# Nanobody edits at a helical site on a bacterial arylsulfatase

A threonine at the end of a helix marked this site on the target, a bacterial arylsulfatase. Three side chains of the starting nanobody converged on it, and an alanine-rich helix lay nearby. All structures were models, and all effects on binding were predictions from scoring those modelled interfaces, not measurements.

Target sequence: MTGLTLLHTSPVHVPVFDALRDQTHPGAVLRHLVVPELLDRARELGSEAVAGQVREVLEGVRGPVLVTCSTVGAVAESLGPLLGVPVSRVDRPMAAEAVRLGPRIVVLAAVESTLGPTGELIAQEAAGRPVRVRGRLVDGAWERFEAGDGDGYLEVVARAAEAVEDADVIVLAQASMAGAARLARTRVPVLSSPAAGLAAALLGGHTG

Starting nanobody: EVQLVESGGGLVQAGGSLRLSCVASGITISHDVMAWYRQPPGNERDWVATIYRDKTAYADSVKGRFTVSRDNAKNTLYLQMNSLEPEDTATYYCWDVNRQIWGQGTLVTVSS

Computed backbone of the complex, before any changes:
């Protein structure tokens, strides 16, 4: 009965989260909102510039919201009190796990606009616990993603993960990168956001 | 090497109980999304239960009869199965959703 609204900035996430729902919580109702221009604007103008549009897109939503875009996640979460519904970002459980596995945390991103928000999220989850967070932009990855070359995108991300040194954990900052975790040949744990983020939103009882 | 190994299957009479274990090695599963699936003979794998931290969800066909839990100190996932019915006969698998790793399976046979 409880529905969960997902706010995406790419249509590629819809089948990913539907499949995860089918695999782990069949029968849960997912409602997908896909607004690609949010990411485009946030990358050009900064994430705070999209707050008004995020508010408009989520106006009238009556249940909990899960935001799957790492660039706009913090802005969207900040709007929860104004909107009167719980709004959470998909990457928060991943950030908490990274802190547990740390202290040496490497964040991989395909778009630079994700590095700041992801680093801040990890700092929030650390809650004063010492961690060392290093951000790294994966050159050429986003161009492949935008060109529809999903396999090439994940392979480039996986190769970048394999090249990481002096790390206790690798964080794949963007939900789109999740498949690279399976491709990367490394002993370092490689974390992604979709499975844990969806489970936290569905199993955490956001119906109340 | 990374493995999930199920155990505790066997032959049980209808109405009986059985507890399955899934022991993880080479990885820590304490904060992963974990699931139990079952594959009845000649059929596809069906979802049974999911656990994340202290929260659980169950397939309607097993709700109230099965309980998933885990012991983080032992790196082990459990499935307690009560009031077993012949329709529960299947090979049971544990699955680490985050890492996309399946166990090898353990056979449960419920006799009428």
């Amino acid at each position: 009965m409880t529905g969960l609204t997902l706010l995406h900035t790419s249509p590629v996430h819809v089948p990913v989260f539907d499949a995860l729902r089918d695999q782990t919580h069949p029968g849960a109702v997912l409602r997908h909102l896909v607004v690609p221009e949010l990411l485009d604007r946030a990358r050009e103008l900064g994430s705070e510039a999209v707050a008004g549009q995020v508010r408009e897109v989520l106006e009238g939503v009556r249940g909990p919201v899960l935001v799957t875009c790492s660039t706009v996640g913090a802005v969207a979460e900040s709007l929860g009190p104004l909107l009167g519904v719980p709004v959470s970002r998909v990457d928060r459980p991943m950030a908490a796990e990274a802190v547990r596995l740390g202290p040496r945390i490497v964040v991989l991103a395909a778009v630079e606009s994700t590095l700041g928000p992801t680093g801040e999220l990890i700092a929030q989850e650390a809650a004063g616990r010492p961690v060392r967070v290093r951000g790294r932009l994966v050159d050429g990855a986003w161009e492949r993603f935008e060109a529809g070359d999903g396999d090439g995108y994940l392979e480039v991300v996986a190769r970048a993960a394999e090249a990481v040194e002096d790390a206790d954990v690798i964080v794949l900052a963007q939900a789109s990168m999740a498949g690279a975790a399976r491709l990367a040949r490394t002993r370092v744990p490689v974390l992604s956001s979709p499975a844990a983020g969806l489970a936290a939103a569905l199993l955490g009882g956001h119906t109340g | 090497e990374v493995q999930l190994v199920e155990s505790g299957g066997g032959l049980v009479q209808a109405g009986g109980s059985l507890r399955l274990s899934c022991v993880a090695s080479g990885i820590t599963i304490s904060h992963d999304v974990m699931a139990w699936y079952r594959q009845p003979p000649g059929n596809e794998r069906d979802w049974v239960a999911t656990i994340y931290r202290d929260k659980t969800a169950y397939a309607d066909s097993v709700k109230g009869r099965f309980t998933v839990s885990r012991d983080n100190a032992k790196n082990t996932l459990y499935l307690q199965m009560n009031s077993l019915e012949p329709e529960d006969t299947a090979t049971y698998y544990c699955w680490d959703v985050n890492r996309q790793i399946w166990g090898q399976g353990t056979l449960v046979t419920v006799s009428s």

Numbering runs sequentially along each chain rather than by an antibody scheme. That threonine, target Thr24, met the nanobody's Trp47, Thr50 and Val97. Below, every edited residue belongs to the nanobody, and the residues it touched belong to the target.

## Asparagine 98 to arginine

Asn98, in CDR3, grazed target Ala195 and Ala196. With arginine there, the candidate was far inferior to the starting design by the score and had no reliable pose. A long, charged side chain probably fitted poorly against those small, nonpolar residues.

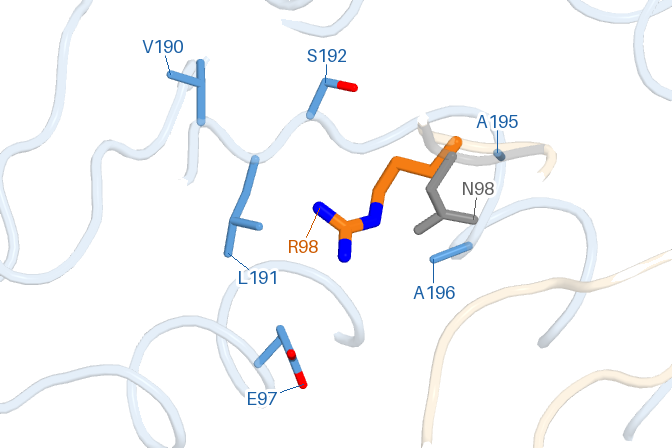
Asparagine 98 to arginine, overlaid on the earlier pose near target Ala195 and Ala196, with the old side chain gray, the new one orange and target residues blue. Dashes in these pictures mark polar contacts in a single prediction; the discussion ignores those that don't recur across predictions.

## Tyrosine 52 to proline, valine 97 to leucine

Tyr52, in CDR2, lay across target Ala196, Ala199 and Ala200, while Val97, in CDR3, touched Thr24. This pair proved far inferior, and its placement was uncertain. Proline would remove the broad ring and constrain the backbone, though the leucine's share was not isolated.

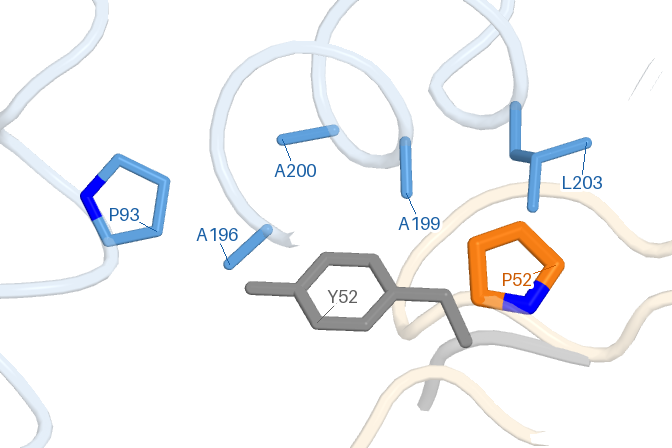
Tyrosine 52 to proline, overlaid on the earlier pose beside target Ala196, Ala199 and Ala200.

## Tyrosine 52 to valine, lysine 55 to serine

Tyr52 covered the three alanines, and its CDR2 neighbor Lys55 rested on target Leu203 and Gly204. Shortening both gave a far inferior score and no dependable pose. Together, the edits probably removed too much of CDR2's contact surface.

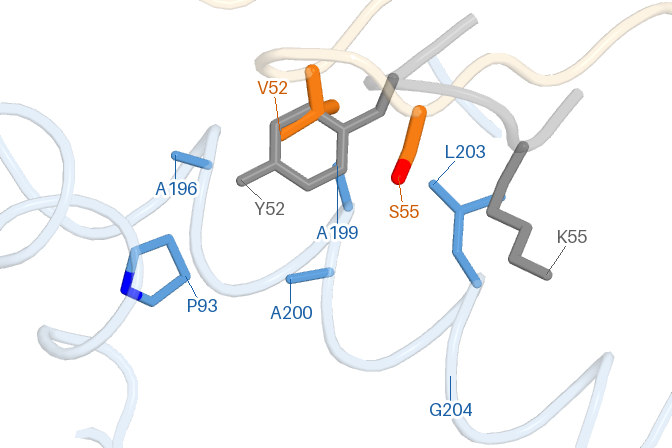
Tyrosine 52 to valine and lysine 55 to serine, with target Ala196, Ala199, Ala200, Leu203 and Gly204.

## Histidine 31 to tyrosine

His31, in CDR1, packed against target Glu97 and Arg100 and hydrogen-bonded to the arginine. The tyrosine candidate was superior by the score and became the working design. Tyr31 kept only the Glu97 contact, so that hydrogen bond appeared dispensable. The larger ring may have fitted better, but the contacts did not explain the gain.

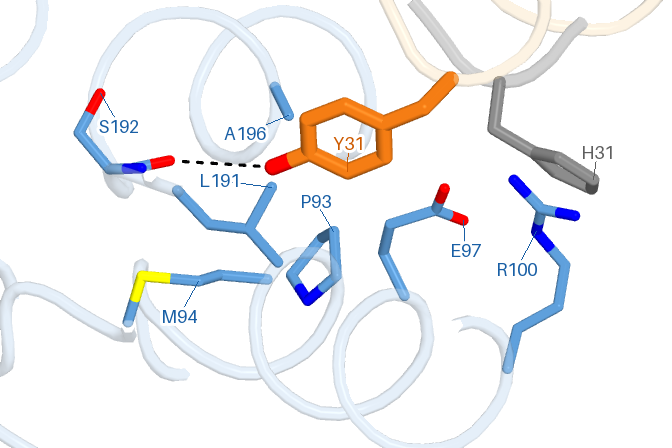
Histidine 31 to tyrosine, with target Pro93, Glu97, Arg100 and Leu191.

## Tyrosine 52 to isoleucine, arginine 99 to aspartate

These edits replaced the ring over the alanines and reversed the charge of CDR3's Arg99, which brushed target Arg182. The result was far inferior to the working design, with no trustworthy pose. Aspartate might have complemented the arginine, but branched isoleucine probably could not imitate a flat ring. The two effects were not separated.

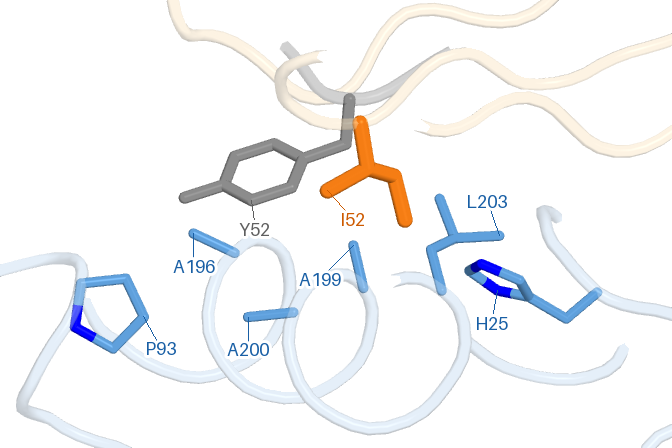
Tyrosine 52 to isoleucine, overlaid on the earlier pose near target Ala196, Ala199 and Ala200.

## Lysine 55 to phenylalanine

In the working design, Lys55 leaned on target Leu203. By the score, phenylalanine was far inferior, and the nanobody could not be placed with confidence. Although a ring can pack well against leucine, this spot may have needed lysine's flexible reach or its polar tip.

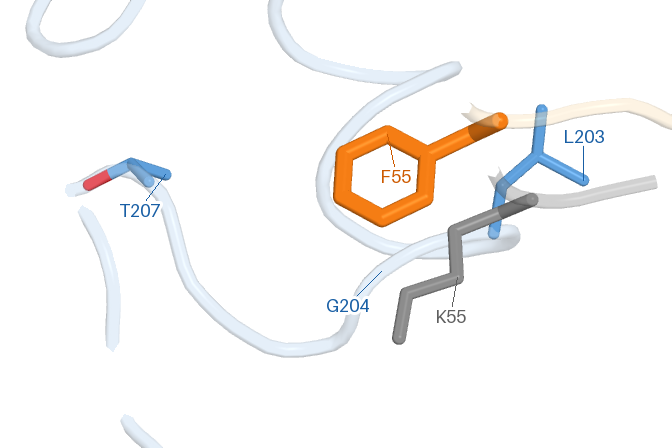
Lysine 55 to phenylalanine, with target Leu203, Gly204 and Thr207.

## Tyrosine 31 to lysine, valine 33 to lysine

In CDR1, Tyr31 touched target Glu97, and Val33 sat against Ala195 and Ala199. The double lysine was inferior and adopted a different pose. Lys31 made no lasting contact, while Lys33 packed on target Arg182 and hydrogen-bonded to the backbones of Arg182 and Ala184. Charge may have been unwelcome against the alanines, though either edit could have caused the shift.

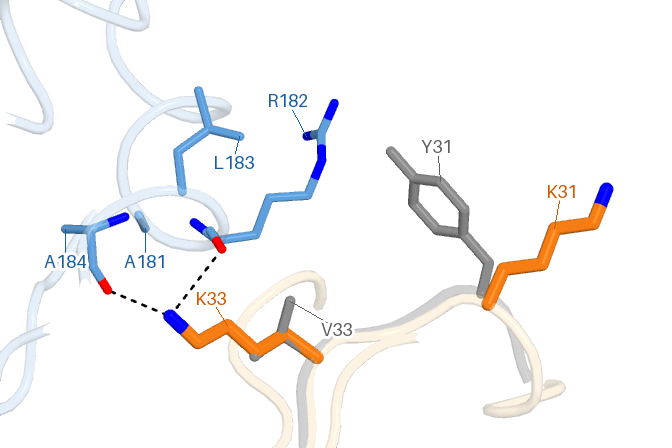
Tyrosine 31 to lysine and valine 33 to lysine, with the old binder overlaid on the new pose near target Arg182 and Ala184.

## Tyrosine 52 to histidine, valine 97 to lysine

Tyr52 on the alanines and Val97 on target Thr24 both made compact packing contacts. Their replacements scored as far inferior, and no convincing pose emerged. A smaller, polar ring and a new charge could each have spoiled that packing.

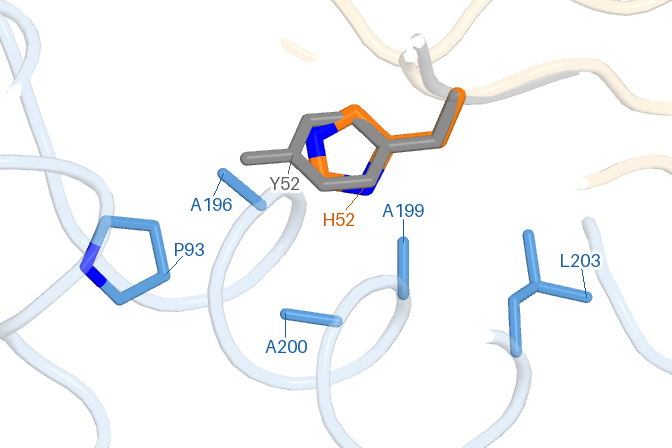
Tyrosine 52 to histidine, overlaid on the earlier pose at target Ala196, Ala199 and Ala200.

## Threonine 50 to tryptophan

Thr50, in CDR2, packed against target Thr24 and hydrogen-bonded to its backbone. Tryptophan made the candidate far inferior and left its position unresolved. The edit removed a hydroxyl and added much bulk where space was probably tight.

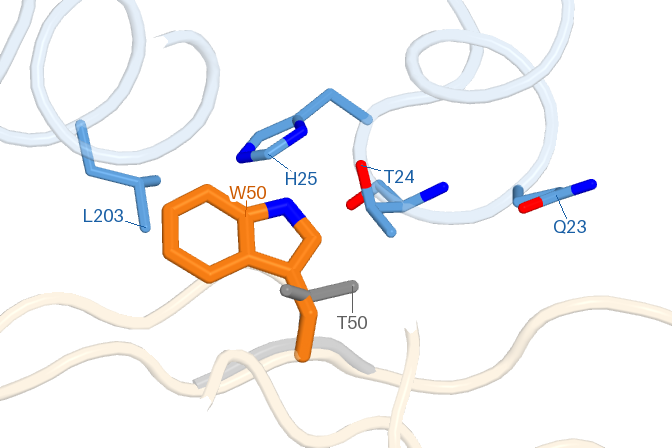
Threonine 50 to tryptophan, overlaid on the earlier pose beside target Gln23, Thr24 and His25.

## Tyrosine 52 to leucine

Here the ring on target Ala196, Ala199 and Ala200 was exchanged with no accompanying edit. Leucine was inferior by the score and yielded no reliable pose. Hydrophobicity alone therefore seemed insufficient for covering this shallow surface.

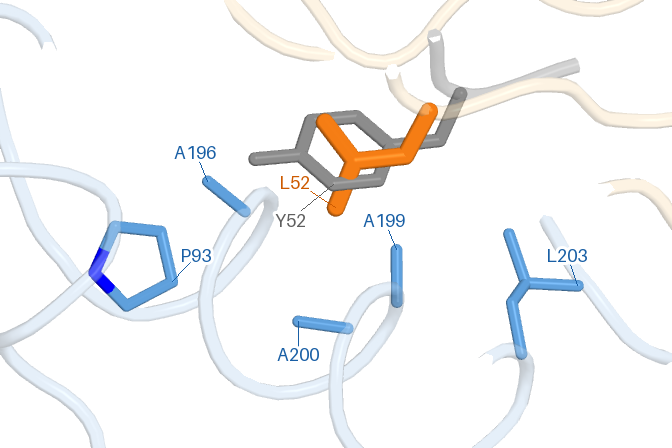
Tyrosine 52 to leucine, with target Pro93, Ala196, Ala199 and Ala200.

## Tyrosine 52 to tryptophan, valine 97 to leucine

This candidate enlarged both the ring on the alanines and the side chain on target Thr24. It came out inferior. Trp52 nevertheless kept all three alanines and added Pro93, while Leu97 touched Leu20, Gln23, Thr24 and Ala195. Nanobody Tyr31 also reached target Leu191, and Val33 reached Thr24. A broad ring apparently preserved a defined pose, but the extra contacts left the lower score unexplained.

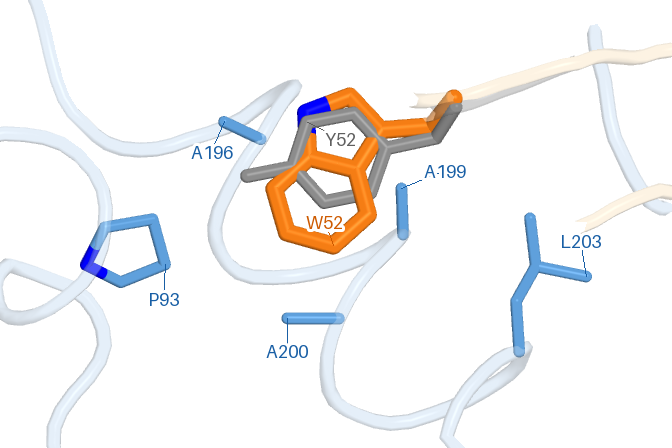
Tyrosine 52 to tryptophan, with target Pro93, Ala196, Ala199 and Ala200.

## Serine 30 to glutamine

Ser30, in CDR1, had no persistent contact with the target. The score put glutamine down as inferior. It made no stable contact either, so the interface offered no clear reason.

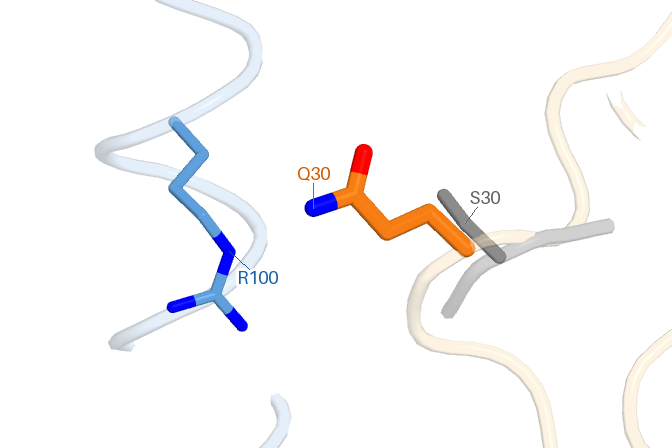
Serine 30 to glutamine, with target Arg100.

## Tyrosine 52 to arginine

Arginine took the place of the ring over target Ala196, Ala199 and Ala200. This candidate was far inferior and lacked a credible pose. The alanines' methyl groups would offer little to a charged side chain.

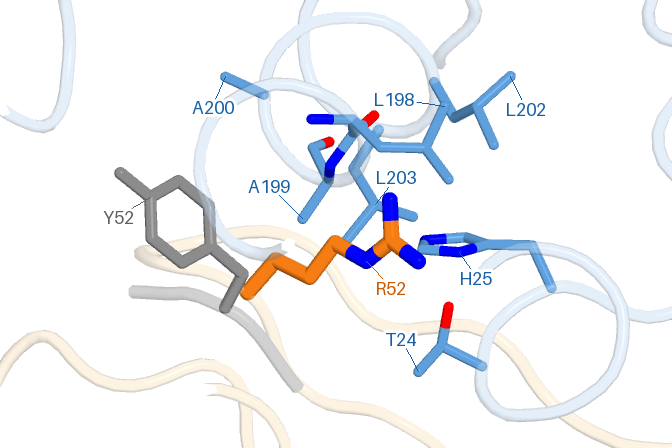
Tyrosine 52 to arginine, overlaid on the earlier pose near target Ala199, Ala200 and Leu203.

## Valine 33 to leucine, asparagine 98 to alanine

Val33 packed on target Ala195 and Ala199, and Asn98 lightly touched Ala195 and Ala196. Changing both was far inferior by the score, with no settled placement. Leucine may have crowded the helix, or asparagine may have supported the shape of CDR3.

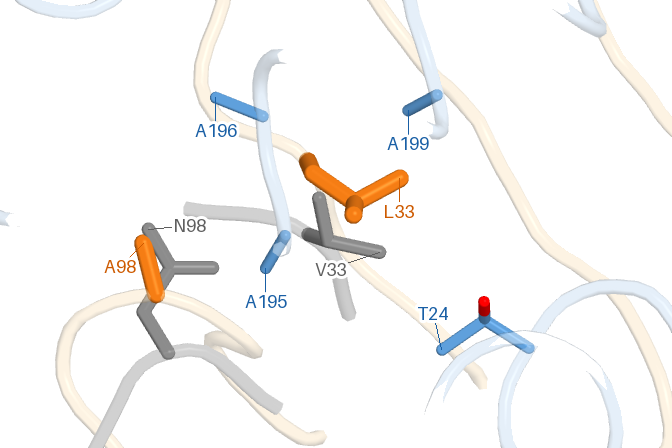
Valine 33 to leucine and asparagine 98 to alanine, with target Thr24, Ala195, Ala196 and Ala199.

## Serine 30 to tryptophan, arginine 53 to lysine

Ser30 had no regular partner, and Arg53, in CDR2, only skimmed target Glu97. The candidate was far superior, and both edits entered the working design. Trp30 packed on target Arg100, Lys53 made no sustained contact, and nanobody Tyr31 gained target Pro93 and Leu191. An indole can lie favorably against arginine in a way glutamine cannot, which may explain the gain, although neither edit was tested alone.

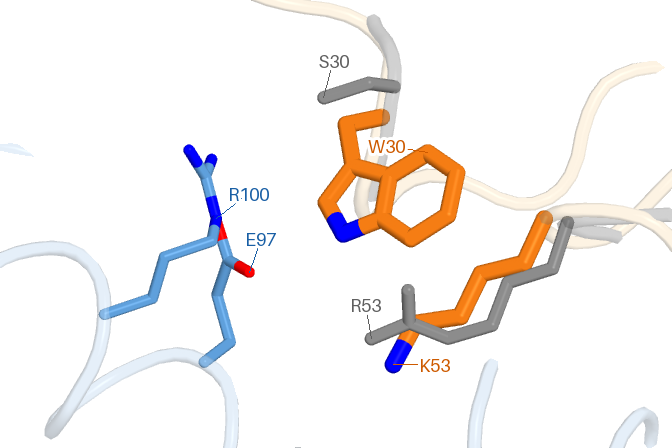
Serine 30 to tryptophan and arginine 53 to lysine, with target Glu97 and Arg100.

## Tryptophan 95 to leucine, arginine 99 to asparagine

In CDR3, Trp95 by now made only glancing contact with target Gln23, as did Arg99 with Arg182. This pair was superior by the score and was carried forward. Leu95 packed against Gln23, while Asn99 remained marginal to Arg182. A neater fit, less repulsion between positive charges, or both could have contributed.

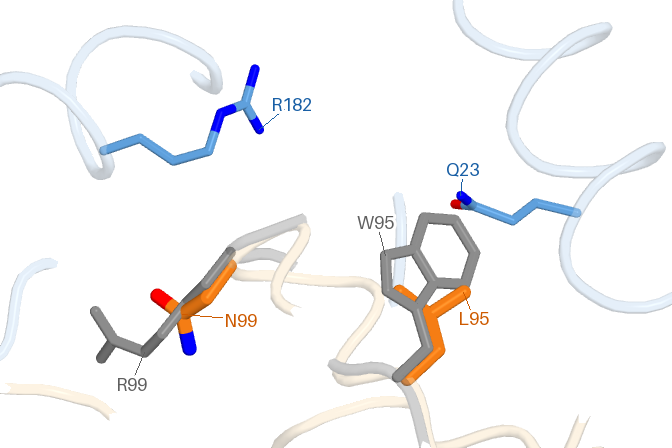
Tryptophan 95 to leucine and arginine 99 to asparagine, with target Gln23 and Arg182.

## Tyrosine 52 to phenylalanine, asparagine 99 to aspartate

These edits took the hydroxyl from the ring on the alanines and put a negative charge where Asn99 grazed target Arg182. The candidate was inferior to the working design. Phe52 kept the alanines and added Pro93, but Asp99 still hardly met Arg182, and nanobody Gln100 lost its contact with that arginine. Nanobody Tyr37 gained a hydrogen bond to the backbone of target Asp22, Trp47 reached His25, and Lys55 reached Ala200. The interface seemed to have shifted subtly, and neither edit could be singled out.

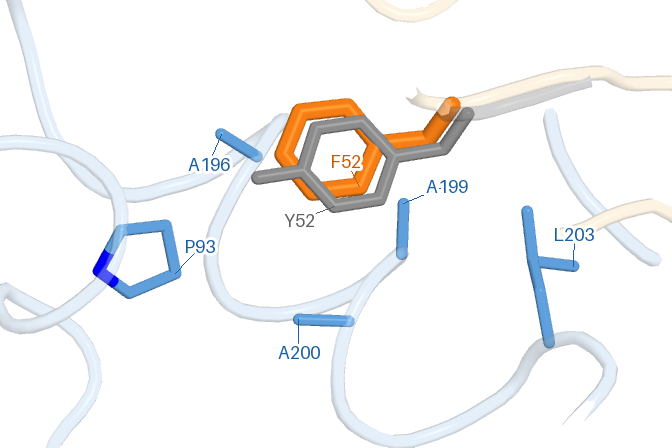
Tyrosine 52 to phenylalanine, with target Pro93, Ala196, Ala199 and Ala200.

## The resulting design

The best design overall carried Trp30, Tyr31, Lys53, Leu95 and Asn99. It was far superior to the start by the score, and its interface was predicted with confidence.

Final nanobody: EVQLVESGGGLVQAGGSLRLSCVASGITIWYDVMAWYRQPPGNERDWVATIYKDKTAYADSVKGRFTVSRDNAKNTLYLQMNSLEPEDTATYYCLDVNNQIWGQGTLVTVSS

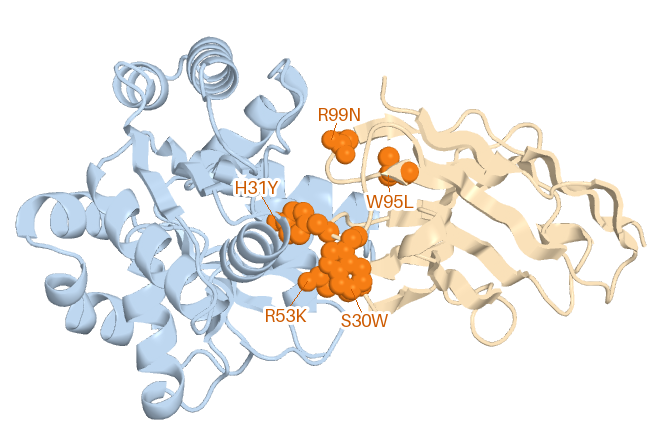
The whole final complex, with the target pale blue, the nanobody pale orange and the side chains that differ from the start as orange spheres.

## What this target wanted

The predictions favored a broad aromatic ring at nanobody position 52, across target Ala196, Ala199 and Ala200. Tyrosine did best, and among its replacements only tryptophan and phenylalanine retained a defined pose. They also favored aromatics in CDR1, with Trp30 against target Arg100 and Tyr31 spread over Pro93, Met94, Glu97, Leu191 and Ala196 while hydrogen-bonding to the Ser192 backbone.

Around target Thr24, the models favored keeping compact Val33, Thr50 and Val97, with Leu95 against neighboring Gln23. Hydrogen bonds to the target's backbone completed the fit, from nanobody Tyr37 to Gln23, from Trp47 and Thr50 to Thr24, and from flexible Lys55 to Ala200. Nanobody Gln100 bonded to target Gln23 and packed on Arg182, beside a neutral residue at position 99.

The predictions disfavored charge against the alanine-rich helix, aliphatic replacements for Tyr52, and bulky rings at nanobody positions 50 and 55. Added contacts alone did not make a candidate superior.